# Designing a minibinder against bacterial methylmalonyl-CoA epimerase

Target, methylmalonyl-CoA epimerase: MFKGIDHVSIAVENLEEAVALYVERFGACIKHREFIEKDGVEVATVDIGGMCIELVEGKRSDSPIRKFVEKRGPGIHHIAFEVDDIEAALASLEAASIQLIDKKPRAGKEGSLVAFVHPASTQKILYEIVQKNPTAR

Starting binder: GFYTEEDVKEYYRNEGKKKASELVKVRIEYGLLSLETALRVAKEFGDKKLEKALEEQIKRDNQ

Predicted starting complex, target first:
Amino acid sequence: MFKGIDHVSIAVENLEEAVALYVERFGACIKHREFIEKDGVEVATVDIGGMCIELVEGKRSDSPIRKFVEKRGPGIHHIAFEVDDIEAALASLEAASIQLIDKKPRAGKEGSLVAFVHPASTQKILYEIVQKNPTAR
Amino acid sequence: GFYTEEDVKEYYRNEGKKKASELVKVRIEYGLLSLETALRVAKEFGDKKLEKALEEQIKRDNQ
Repeated sequence: MFKGIDHVSIAVENLEEAVALYVERFGACIKHREFIEKDGVEVATVDIGGMCIELVEGKRSDSPIRKFVEKRGPGIHHIAFEVDDIEAALASLEAASIQLIDKKPRAGKEGSLVAFVHPASTQKILYEIVQKNPTAR
Repeated sequence: GFYTEEDVKEYYRNEGKKKASELVKVRIEYGLLSLETALRVAKEFGDKKLEKALEEQIKRDNQ
């Protein structure tokens, strides 16, 4: 059911400093960069040994990421688990009395389906469940 | 991904005001939903307690 960690998303204060740290000190390679206008965030996806790290900076004062960092400091925003069948995974979690933020999957990147687990059931850690689009490969 | 205005409205329609308000708060707390989007939806669905709390938070954040 759960295949492993798809990615870790980290909210940072300064994206260029974070990217430099990962590339120059941890040997990461940049896979992707983008600016998401709707949310006012810049994302740099880096790869370390096949593991994706998403470094995210809120560039506008109204960005949810900017507010997150201002209130809680920089740090891990969420951890994403890859699954083969997101509807089955969500049903299994609900059957085990794990609270969900999303009871139904939502559209994610590149045709994926995503859902967030409620952090009250998971030691205040935000988890995302991701089903990748099999036809996008 | 971040939540859109329509995502939040759908929760109000399907889950009712009390549950939707609780989920909006957690989405804001964990950096998934903007205060401004949440406020617009709270106003549309008559969620007066949440509306007041969000207006106060926006004012504090703008100081």

All structures and outcomes here are computer predictions, untested by experiment.

## Round 1: E10K, V26S, L33Y

With E10K in helix 1, V26S in helix 2 and L33Y in the following loop, the binder underperforms badly in silico. It cannot be placed reliably on the target, so its contacts are unknown. V26 originally rests against the target's I101, H118 and P119, a largely nonpolar patch that may suit serine poorly. E10 and L33 have little target contact to lose.

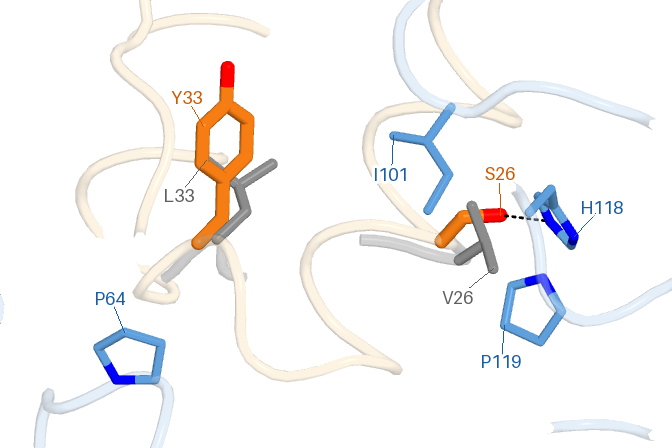
V26S and L33Y near target P64, I101, H118 and P119, with old side chains gray, new ones orange and target residues blue. In every panel, a dashed line is a polar contact in that particular model; some don't hold up in repeat predictions, and the text doesn't count them.

## Round 2: Y3F, L33M, Q57N

Y3F in the N-terminal loop, L33M and Q57N in helix 4 have a strongly negative predicted effect. Y3 hydrogen-bonds to the target's D102 and lies against R106 and F116. Phenylalanine, lacking the hydroxyl, shifts to target K38 and D39. The other two positions are peripheral, so the lost tyrosine anchor is a plausible cause.

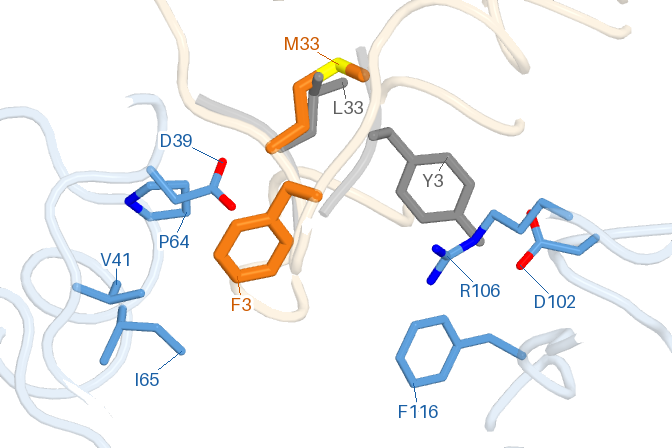
Y3F and L33M with target D39, P64, D102, R106 and F116.

## Round 3: R27L

R27L, in helix 2, outperforms the starting design in silico and becomes the incumbent. Both side chains touch the target's I101, although the binder's V26 now loses that contact. Leucine probably fits better because it covers a hydrophobic residue without bringing a charge alongside.

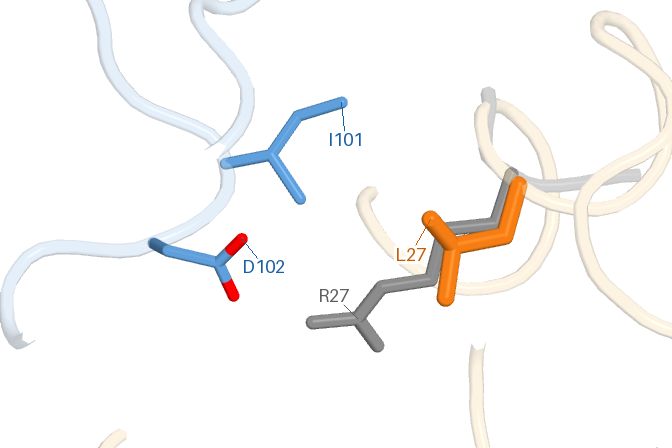
R27L beside target I101 and D102.

## Round 4: D7E

The predicted effect of D7E, in helix 1, is neutral, and the incumbent stays. Glutamate keeps the salt bridge to the target's R106 and adds some packing against it. Either acid appears to serve.

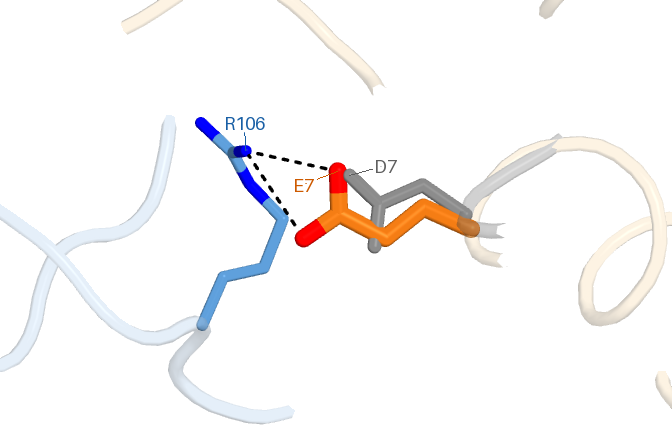
D7E beside target R106.

## Round 5: E29K, Y30F, L32Q

Combining E29K and Y30F in helix 2 with L32Q in the next loop underperforms in silico. The contacts hardly change: binder position 29 stays marginal, F30 still meets the target's R72, P119 and L126, and Q32 inherits leucine's place against target H77, F116 and L126. A polar amide may be unwelcome on that greasy surface.

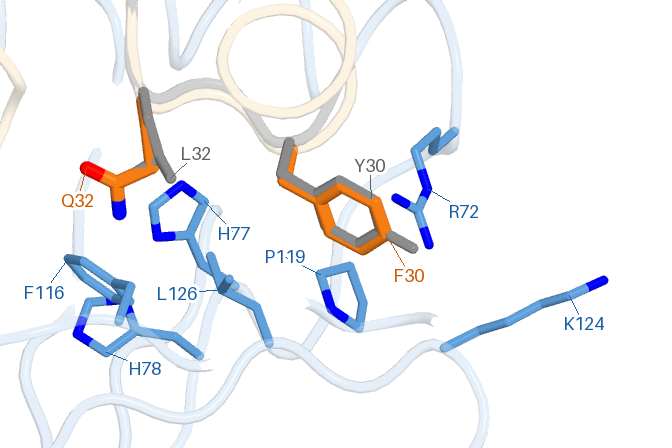
Y30F and L32Q among target R72, H77, F116, P119 and L126.

## Round 6: G1R, Y3M, V26S

For G1R, Y3M and V26S, the predicted effect is sharply negative. Methionine only grazes the target's D102 and R106, giving up tyrosine's hydrogen bonds. R1 gains hydrogen bonds but brings positive charge near target K38 and R106. S26 bonds to target H118 but leaves P119. Any of these could contribute.

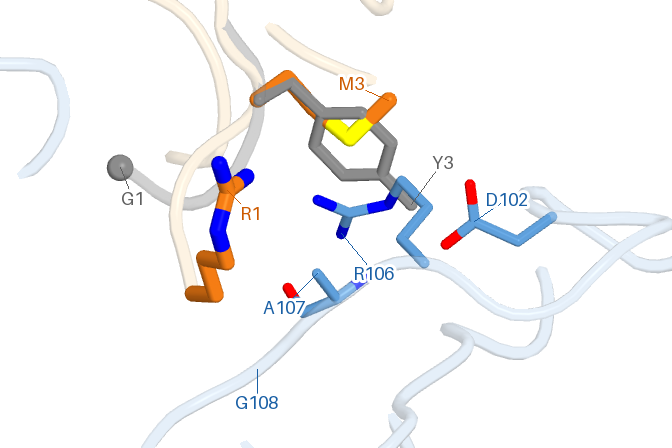
G1R and Y3M near target D102, R106 and A107, with the old binder laid onto the new pose.

## Round 7: G1T, Y3N, L32A

A binder carrying G1T, Y3N and L32A underperforms by a wide margin in silico. No dependable binding mode emerges. G1 has no stable contact, but Y3 and L32 both cover the target's F116, and shrinking them together probably removes much of the interface's hydrophobic center.

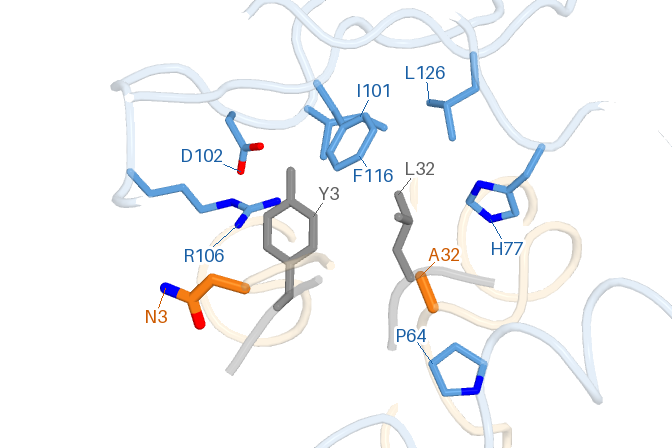
Y3N and L32A with target H77, D102, R106, F116 and L126.

## Round 8: F2N, D7E, E15R

Together, F2N in the N-terminal loop and D7E and E15R in helix 1 outperform the incumbent in silico, and all three are carried forward. Where F2 makes only glancing contacts, N2 hydrogen-bonds to the target's D39 and nestles against P64. R15 gives up a salt bridge with target K103, accepting a like charge nearby, but bonds to the backbone of I101. Since D7E alone is neutral, the gain probably involves the other two substitutions.

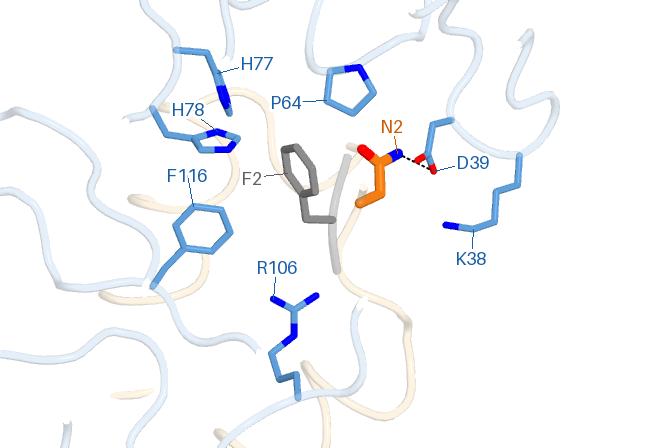
F2N near target K38, D39 and P64.

## Round 9: R15S, K19Y, Y30F

The predicted effect is negative for R15S with the helix 2 substitutions K19Y and Y30F. Serine loses arginine's hold on the target's I101 and K103, and Y19 merely brushes L100 and K103. F30 keeps its packing but cannot hydrogen-bond to the backbone of target K124. Lost hydrogen bonds may explain the decline.

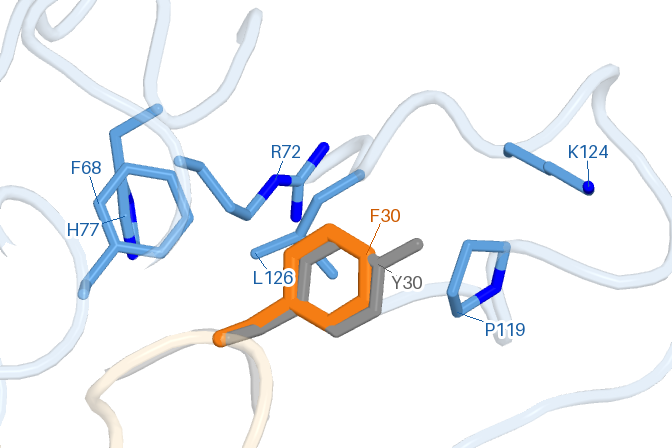
Y30F among target R72, H77, P119, K124 and L126.

## Round 10: N2P, L33Q, D61Y

N2P, L33Q and the helix 4 substitution D61Y underperform severely in silico. The binder's position becomes uncertain. Proline has neither a backbone NH nor a polar side chain to maintain N2's bonds to the target's D39, and tyrosine cannot replace D61's salt bridge with target K67. Either loss could matter.

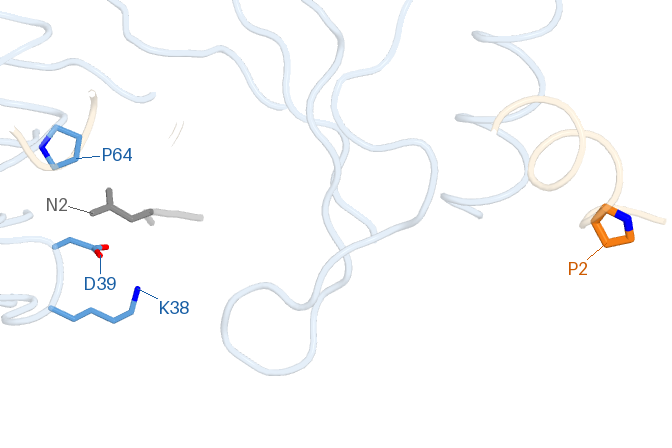
N2P near target K38, D39 and P64, with the variant laid onto the earlier design's pose.

## Round 11: G1S, E29D, Y30F

G1S, E29D and Y30F come out level with the incumbent in silico and are not kept. Binder positions 1 and 29 stay at the fringe. F30 again loses the bond to the target's K124 while preserving the ring's packing. The hydroxyl therefore looks dispensable, pointing toward the accompanying substitutions in rounds 5 and 9.

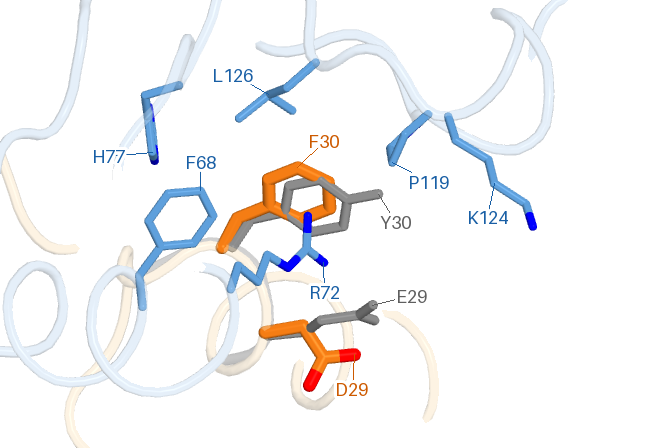
Y30F and E29D near target F68, R72, P119, K124 and L126.

## Round 12: L27M, G31L, L33V

A large negative effect is predicted for L27M with the loop substitutions G31L and L33V. L31 adds packing against the target's P64, I65, F68 and H77, but M27 loosens from I101, and the binder's N2 and Y3 lose hydrogen bonds. V33 remains marginal. Bulk in place of glycine may distort the loop or displace the binder.

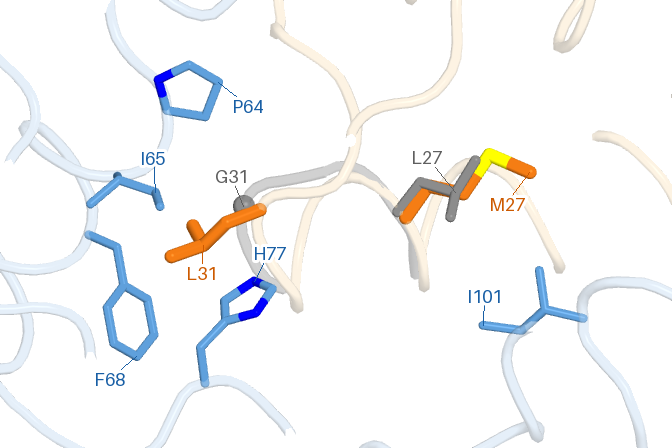
G31L and L27M with target P64, I65, F68, H77 and I101.

## Round 13: Y3E, E7A, E22N

The variant with Y3E, E7A and, in helix 2, E22N heavily underperforms in silico. E3 touches the target's R106 but abandons D102 and F116. A7 reaches target I101 but forfeits the R106 salt bridge, and N22 loses glutamate's bond to H118. The binder's N2 also releases target D39, suggesting that the N-terminal contacts depend on one another.

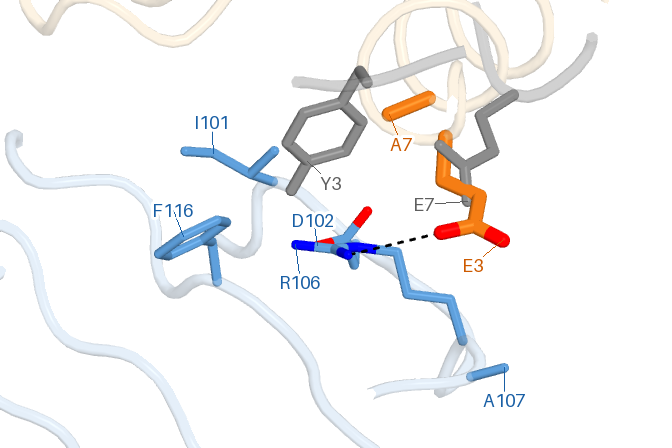
Y3E and E7A near target I101, D102, R106 and F116.

## Round 14: R15H, L32V, L33K

R15H, L32V and L33K give a markedly negative predicted effect. The model finds no convincing placement. Histidine may be too short to reach the target's I101 backbone as arginine does, and valine may cover target F116 and L126 less fully than leucine.

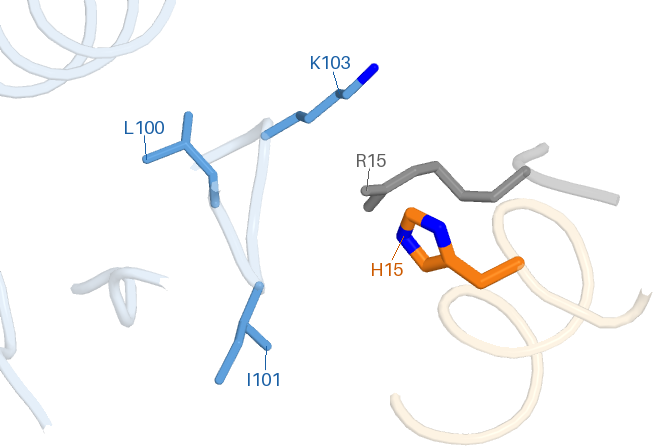
R15H near target L100, I101 and K103, with the variant laid onto the earlier design's pose.

## Round 15: Y11M, K19E, S34V

With Y11M in helix 1, K19E in helix 2 and S34V in the loop before helix 3, the predicted effect is positive, giving a new incumbent. M11 surrenders tyrosine's hydrogen bond to the target's D102. V34 settles against target P64, which serine only skims, and E19 puts an acid loosely near target K103. Better nonpolar contact and charge matching are both plausible, but neither is isolated.

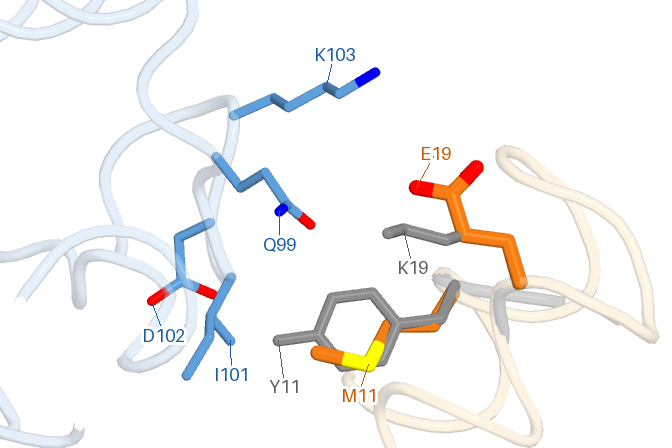
Y11M and K19E near target Q99, I101, D102 and K103.

## Round 16: N2R

N2R performs on a par with the incumbent in silico and is not adopted. Arginine keeps the backbone bond to the target's D39 and trades P64 for F116, a backbone bond to R106 and a salt bridge with E128. These additions bring no net predicted benefit.

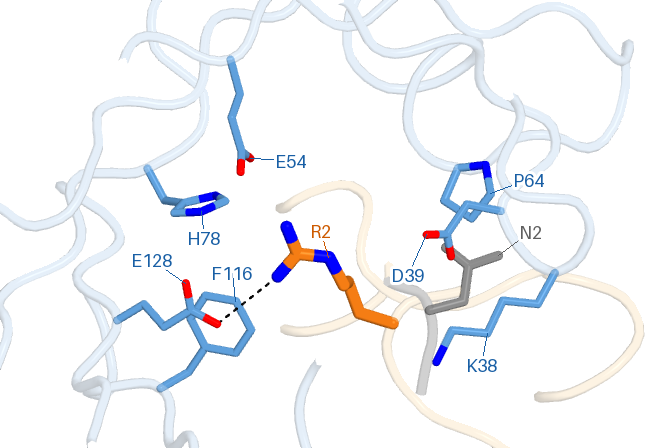
N2R with target D39, P64, F116 and E128.

## What the predictions favor

The best design is the round 15 incumbent, which far outperforms the start in silico and has a confidently predicted interface. It carries F2N, D7E, Y11M, E15R, K19E, R27L and S34V.

Final binder: GNYTEEEVKEMYRNRGKKEASELVKVLIEYGLLVLETALRVAKEFGDKKLEKALEEQIKRDNQ

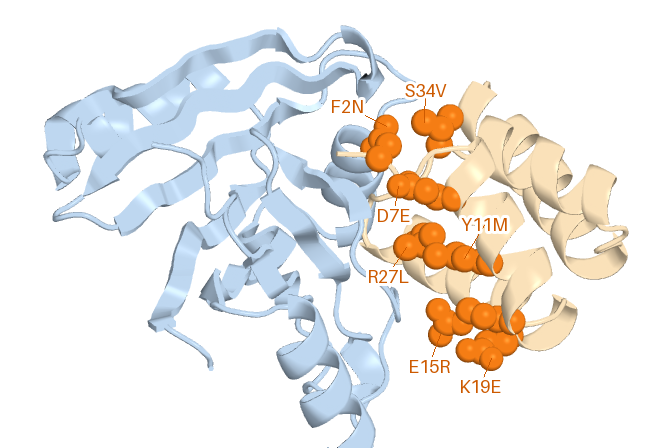
The final complex, with the target pale blue, the binder pale orange and side chains that differ from the start as orange spheres.

The predictions favor a hydrophobic center: binder L27 and L23 on the target's I101, V26 on P119, an aromatic ring at position 30 against R72, P119 and L126, and L32 against H77, F116 and L126. Binder V34 extends this to target P64. Only R27L shows a gain on its own, so most preferences are inferred from combinations.

Around that center, they favor tyrosine at binder position 3, bonding to target D102 while covering F116, and an acid at 7 for target R106. Position 2 accepts asparagine or arginine beside target D39. The best design also has R15 reaching the target's L100 and I101 backbone, and D61 paired with target K67.

They disfavor combinations that replace the binder's Y3, shrink or polarize V26 or L32, put proline at 2 or enlarge G31. Every variant altering binder L33 also fares much worse, although its slight target contact does not explain why and other substitutions always accompany it.